The target was an oxidoreductase molybdopterin-binding domain-containing protein from Spirochaetales.

Target sequence: MWILLGLLLILSPVLAEEQQFEYLQEFEGLHITGKPFDFDMKTYRLTVTGKVDNPLSLTFDEVKALPSVKKNLTLNCPGFFTDIGTWTGVPVKVLLEKAKIRPDAKIVIFSVPDDSYRTRFPIPEATKEDMLIAYEFNGKQFHRVHGFPLRLVAGGHEGSDWVKWLQKIVVE

Starting nanobody, numbered sequentially along the chain: QLQLVESGGGLVQAGGSMRLSCAASGSISNEPMGWHRQAPGKQRELVAAIFDKKTYYDDSVKGRFTISRDNTKNTVYLQMNSLKVEDTAVYYCARLSEYGPKVDYWGQGTQVTVSS

In silico complex, binder last:
Amino acid sequence: MWILLGLLLILSPVLAEEQQFEYLQEFEGLHITGKPFDFDMKTYRLTVTGKVDNPLSLTFDEVKALPSVKKNLTLNCPGFFTDIGTWTGVPVKVLLEKAKIRPDAKIVIFSVPDDSYRTRFPIPEATKEDMLIAYEFNGKQFHRVHGFPLRLVAGGHEGSDWVKWLQKIVVE
Amino acid sequence: QLQLVESGGGLVQAGGSMRLSCAASGSISNEPMGWHRQAPGKQRELVAAIFDKKTYYDDSVKGRFTISRDNTKNTVYLQMNSLKVEDTAVYYCARLSEYGPKVDYWGQGTQVTVSS
Repeated sequence: MWILLGLLLILSPVLAEEQQFEYLQEFEGLHITGKPFDFDMKTYRLTVTGKVDNPLSLTFDEVKALPSVKKNLTLNCPGFFTDIGTWTGVPVKVLLEKAKIRPDAKIVIFSVPDDSYRTRFPIPEATKEDMLIAYEFNGKQFHRVHGFPLRLVAGGHEGSDWVKWLQKIVVE
Repeated sequence: QLQLVESGGGLVQAGGSMRLSCAASGSISNEPMGWHRQAPGKQRELVAAIFDKKTYYDDSVKGRFTISRDNTKNTVYLQMNSLKVEDTAVYYCARLSEYGPKVDYWGQGTQVTVSS
């Protein structure tokens, strides 16, 4: 009686982690894009600066304590993918009103910590109801590969505008 | 300005193989690169992508197509095996944006026709 011993492939924790978080793979309802930033959450602050009378420097908990909304929105990356789900976050308008943007402000810029990635919107566009600073997707805090702690949700705009790992908002 | 030039397309019988090449006019090291295809009457869609040593494949080509690159030649390849009639399309080389998927530069495209 022959017993065929199958070769058991055991992936190392590092290799399994790398494969799970590969570029453009789906994980927890979102496709993985970009390279994550790692934040020390004790020192993390979301800043709103520039043409504002009340500059902001908010902890993650302070952001989550602001008035929030839940929106079912489509993350559309033409030619690549579409991700659909419910985002929880603070309307950009709420943040800009809290910061008391000046009457001559024209543009809002959203950036990662080192400014290596950023997007800009005219103020009227940035204050639309589907423009959120999000911290949850489908009722859960999203993984670091999807932009933890905060990401821009720019409803109606291509997914490349939805800046992940958001730290800076500059009004010009 | 980066230029991308595809080659290697043409006519092939179903079950056959073909290799596409994409020569870049500048360095593509550390840049996400991809192959898109556009079949008649359809949107241009991502087929495969490579970023560093990580790869992505559309489910319709997984196990049949292999993306690779040679950074010393600034060239990206698409090896296509077990070709099917539904693989018939114009294939475009592309340089992708790292942070949010979009195409920064397109090639001119090369036709691949798979006959039964």

All structures here were predicted, and every binding outcome was computed from them, not measured.

The first mutant changed binder Y to N at position 56, S to T at 97, Y to H at 99 and P to E at 101, and its predicted interaction with the target suffered greatly. In the starting design, the initial reference, P101 lay against target T33, C77, F80 and F81. A charge may suit that largely nonpolar patch poorly, but the mutant could not be placed reliably.

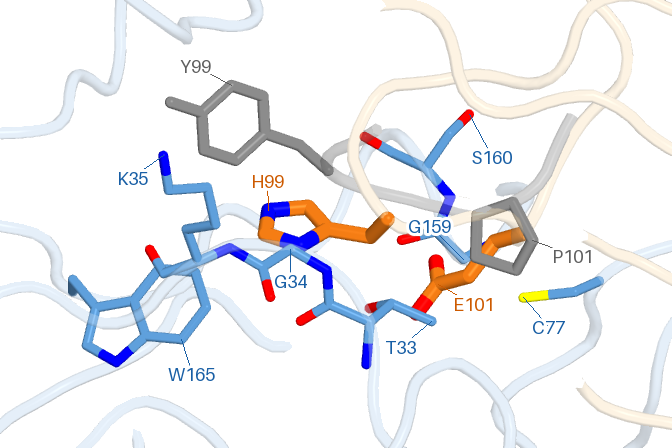
Y to H at 99 and P to E at 101 on the earlier pose, with old side chains gray, new ones orange, and target residues including T33, C77 and W165 blue. Throughout, dashed lines are the polar contacts of just the one model drawn; the text follows the consensus of the predictions, so the two can differ.

Under P to F at position 101 alone, predicted affinity moved sharply downward, and no dependable pose emerged. Phenylalanine is nonpolar too, so proline's compactness or its restraint of the CDR3 loop probably mattered.

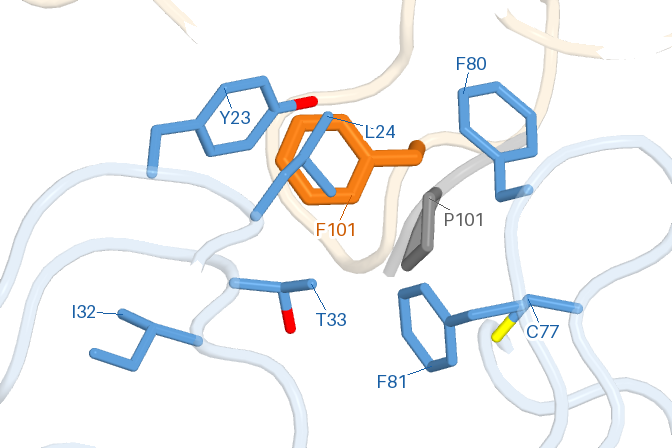
P to F at 101 on the earlier pose, beside target C77, F80 and F81.

The mutant with P to I at position 32, Y to L at 56, P to W at 101 and K to F at 102 was, against the reference, a far weaker predicted binder. Its placement was uncertain, though bulky rings at 101 and 102 may have crowded target F80 and S160.

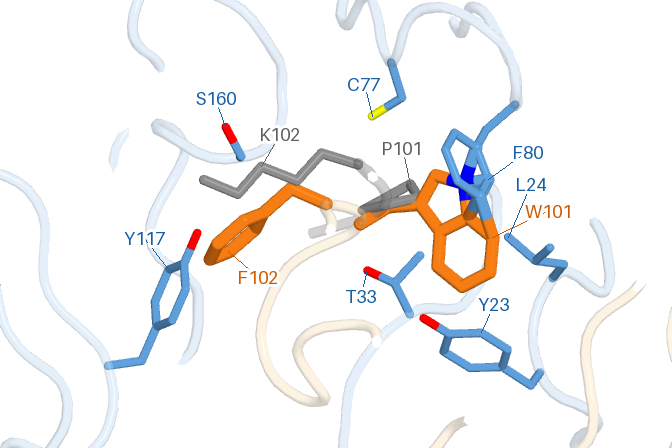
P to W at 101 and K to F at 102, near target F80 and S160.

The binder bearing Y to K at position 56, S to N at 97, Y to H at 99 and G to K at 100 was predicted to stick worse than the reference. Binder Y99 had rested on target Y117 and W165, its backbone hydrogen-bonded to T33. In a shifted pose H99 lost these contacts, and new hydrogen bonds elsewhere apparently did not compensate.

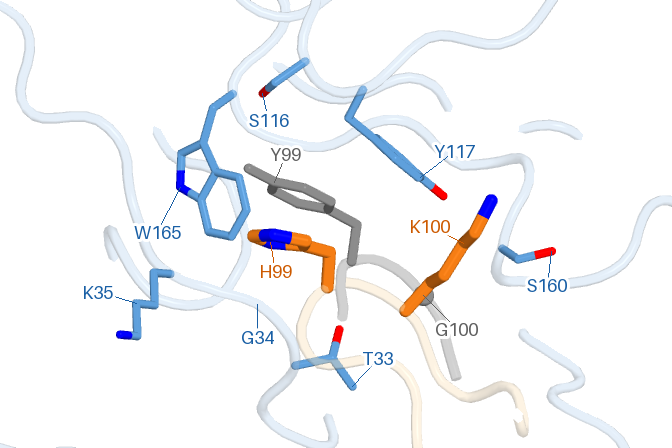
Y to H at 99 and G to K at 100, near target T33, Y117 and W165.

Together, K to R at position 54, Y to R at 56, L to G at 96 and P to G at 101 were expected to weaken binding severely. No convincing complex resulted. The glycines removed side chains that had covered target F80 and probably loosened the loop.

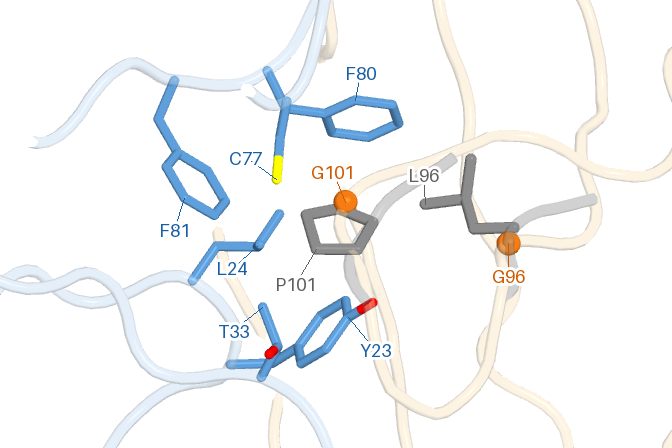
L to G at 96 and P to G at 101, near target F80 and F81.

Y to T at position 56 was a roughly neutral change in predicted affinity. Threonine kept the contact with target L24 and also touched Y23, suggesting that the aromatic ring was dispensable. The mutation was not kept.

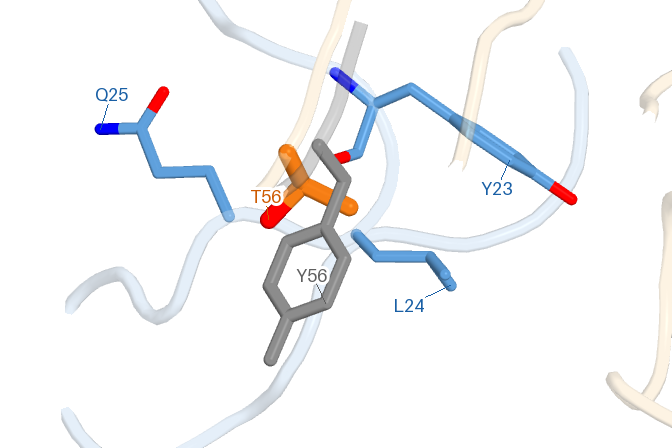
Y to T at 56, beside target Y23 and L24.

With L to I at position 96, the modelled interaction benefited, and this mutant became the reference. Both isomers touched target F80, but isoleucine branches closer to the backbone and may have adjusted the fit. Binder H36 gained a hydrogen bond to the target's G79 backbone and binder K54 a salt bridge with target E22, while binder F51 left target K35.

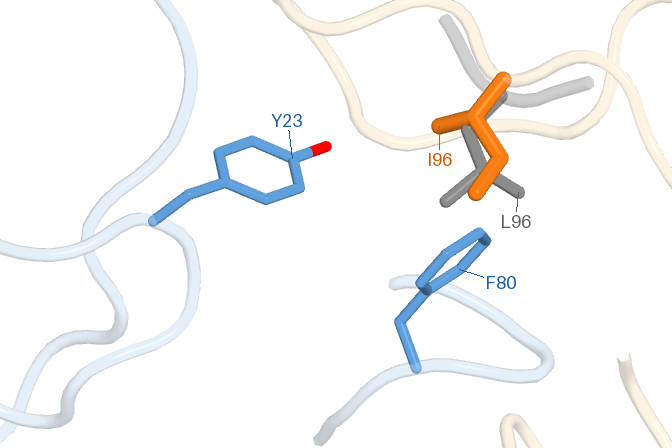
L to I at 96, with target Y23 and F80.

Under F to I at position 51 and E to V at 98, computed affinity moved upward, and both were carried forward. Both positions still touched target Y23, and V98 added a hydrogen bond to it through its own backbone while staying paired with target G34. Binder D52 formed a salt bridge with target K35, perhaps because removing the glutamate freed that lysine.

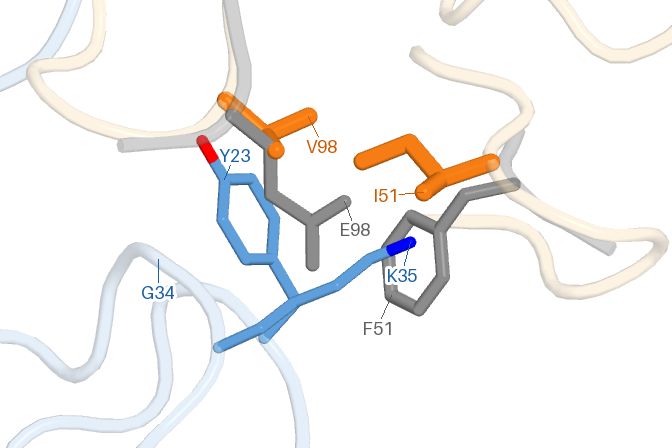
F to I at 51 and E to V at 98, near target Y23, G34 and K35.

The mutant with Y to D at position 56, Y to L at 99, G to N at 100 and K to R at 102 was a much weaker predicted binder than this reference. Binder Y99 had nestled among target V112, Y117, K164 and W165, whereas leucine met only G34. The pose moved, and the salt bridge to target K35 broke.

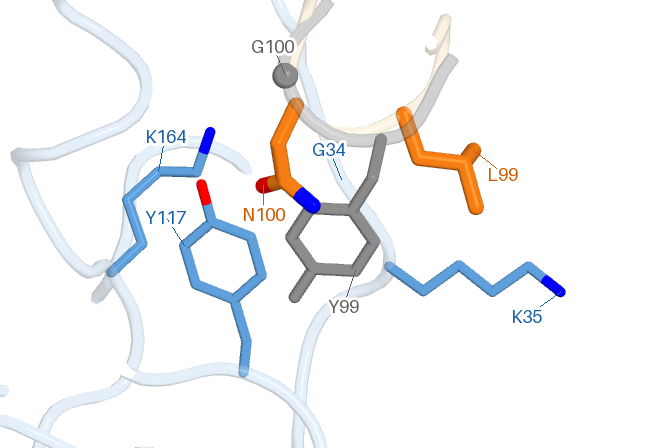
Y to L at 99 and G to N at 100 near target G34 and Y117, with the old binder overlaid on the new pose.

The binder bearing I to F at position 96, V to W at 98, P to W at 101 and V to F at 103 was predicted to stick far worse. Positions 96, 101 and 103 all bordered target F80, so enlarging them plausibly overfilled that space, though there was no trustworthy pose to check.

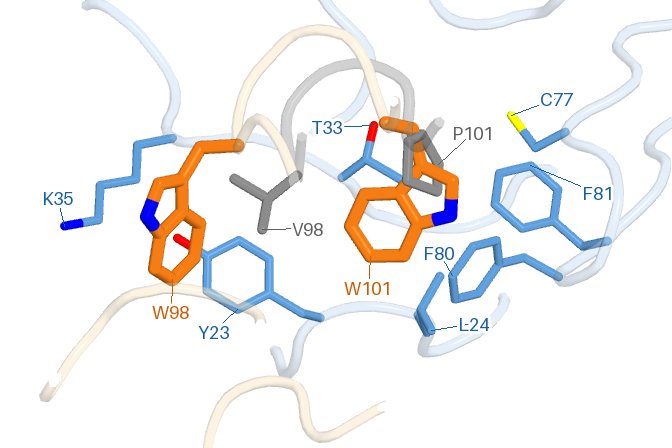
V to W at 98 and P to W at 101, near target Y23, K35 and F80.

G to M at position 100 was expected to weaken binding greatly. The glycine backbone had hydrogen-bonded to target T33, while methionine only grazed Y23, G34 and Y117. The binder shifted and lost its salt bridge to target K35, suggesting that this loop could not readily house the side chain.

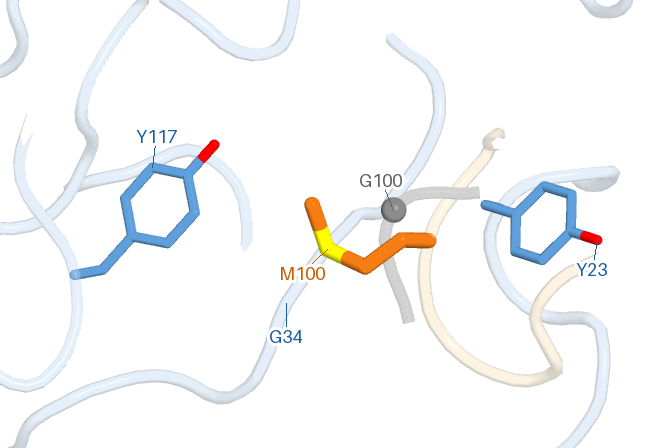
G to M at 100 near target Y23, G34 and Y117, with the old binder overlaid on the new pose.

Combining I to Y at position 51, Y to D at 56, Y to F at 99 and P to G at 101 strongly reduced predicted affinity. The pose was unresolved. Possible costs included losing proline's rigidity and the binder's Y99 hydroxyl, which had bonded to the backbone of target K164.

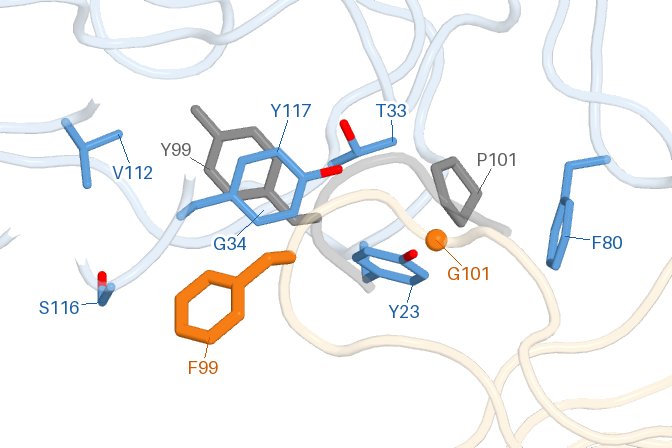
Y to F at 99 and P to G at 101 on the earlier pose, near target F80 and Y117.

With D to S at position 52, Y to R at 56, S to R at 97 and K to N at 102, the computed interaction suffered badly. Neutral serine could not maintain the salt bridge to target K35, and the binder's backbone at 98 and 100 lost hydrogen bonds to target Y23 and T33. A new bond from binder R56 to the target's Y23 backbone seemingly counted for less.

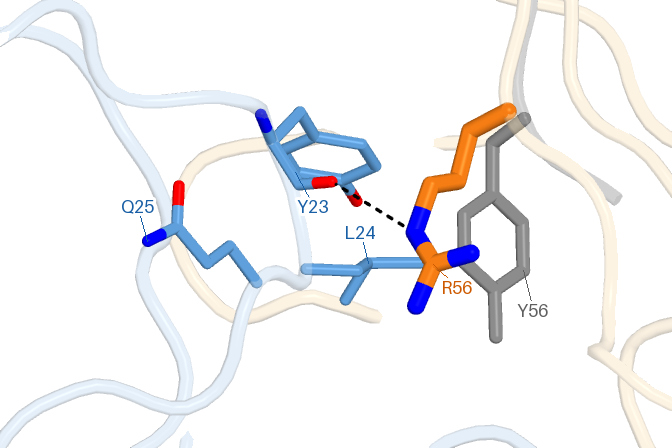
Y to R at 56, beside target Y23, L24 and Q25.

Under V to Y at position 98 and G to M at 100, predicted affinity moved downward. This time methionine reached target L75, G159, S160 and K164. However, binder Y98 lacked valine's hydrogen bonds to target Y23 and G34, and the salt bridge to target K35 disappeared, which may have outweighed that packing.

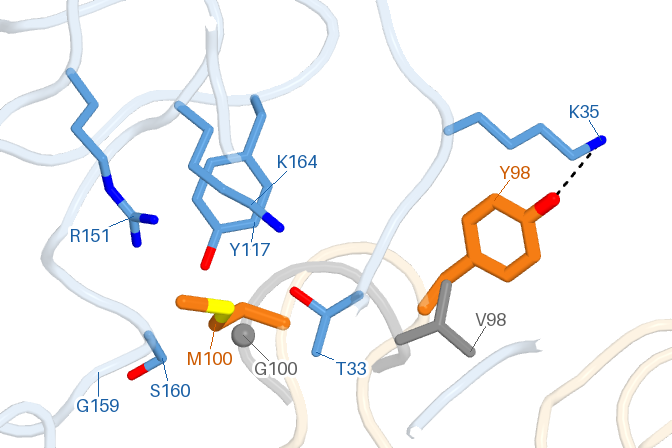
V to Y at 98 and G to M at 100, near target K35, S160 and K164.

The mutant with Y to Q at position 56 and P to Y at 101 was a far weaker predicted binder than the reference. Y101 kept proline's partners and added target Y23 and L24, but the pose shifted and the backbone hydrogen bonds from binder V98 to target Y23 and binder G100 to target T33 broke. The extra contact seems to have unseated the loop.

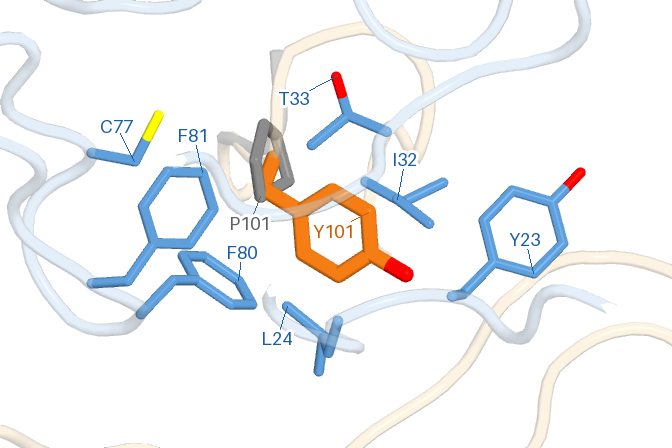
P to Y at 101, among target Y23, L24, C77 and F80.

The binder bearing I to K at position 51, V to F at 98, Y to M at 99 and K to Y at 102 was predicted to stick much worse. Without a reliable pose the cause stayed unclear, although the mutations at 51 and 98 introduced charge and bulk where aliphatic side chains had met target Y23.

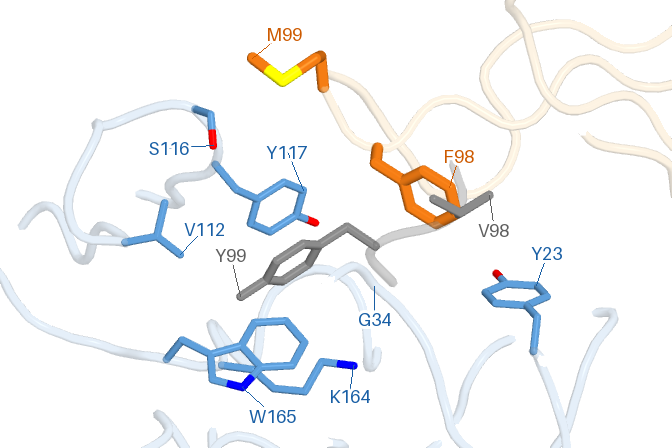
V to F at 98 and Y to M at 99 on the earlier pose, near target Y23, Y117 and W165.

Y to S at position 99 alone was expected to weaken binding severely. Serine touched target Y117 but no longer V112, K164 or W165, and neighbouring binder V98 lost its hold on target Y23 and G34. The large side chain had probably anchored this stretch of loop.

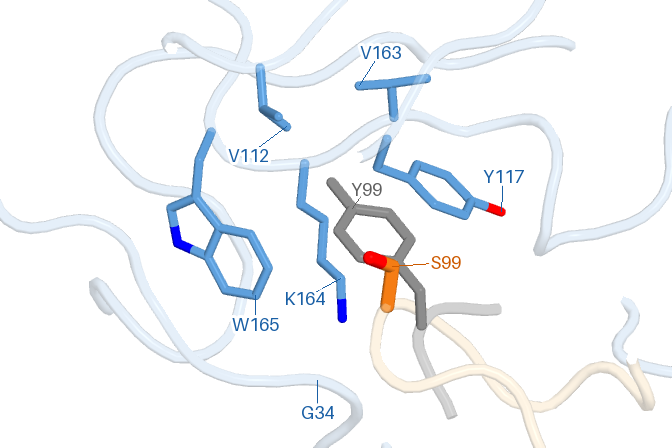
Y to S at 99, with target V112, Y117, K164 and W165.

Combining P to V at position 32, S to R at 97, Y to Q at 99 and G to M at 100 enhanced predicted affinity, and all four were kept. Binder V32 met target Y23, and binder R97 lay against target Y117. Glutamine, longer than serine, preserved contacts with target T33, Y117 and W165, while methionine reached L75, G159, S160 and K164. Binder H36 let go of target G79 and F80. Since M100 had been harmful alone, its companions probably helped accommodate it, but no single mutation could be credited.

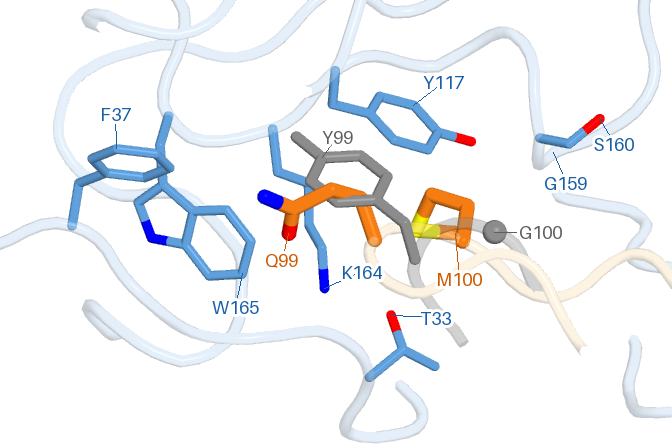
Y to Q at 99 and G to M at 100, near target Y117, S160, K164 and W165.

That mutant was the best design overall, predicted to bind far better than the start. It carried V32, I51, I96, R97, V98, Q99 and M100.

Final sequence: QLQLVESGGGLVQAGGSMRLSCAASGSISNEVMGWHRQAPGKQRELVAAIIDKKTYYDDSVKGRFTISRDNTKNTVYLQMNSLKVEDTAVYYCARIRVQMPKVDYWGQGTQVTVSS

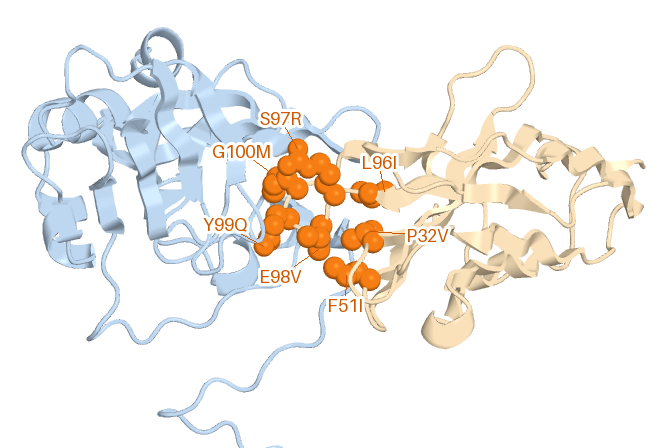
The final complex, with the target pale blue, the binder pale orange, and side chains that differ from the start as orange spheres.

The predictions favored compact nonpolar side chains around target F80, supplied by binder I96, P101 and V103. Every mutant that replaced P101 fared far worse, though only phenylalanine was tried alone. Near target Y23 and K35, they favored aliphatic residues at binder positions 32, 51 and 98, an acidic D52 for the salt bridge, and a CDR3 backbone bonded to target T33 and G34. Binder position 56 accepted either tyrosine or threonine.

Binder position 99 appeared to need enough reach for target Y117 and W165, provided by tyrosine or, in the final combination, glutamine. Position 100 did best as glycine except in that same combination. On these predictions, the things to avoid were new aromatic bulk at 98 or 101, a very short side chain at 99, and extra packing bought at the cost of the loop's backbone pairing or the salt bridge to target K35.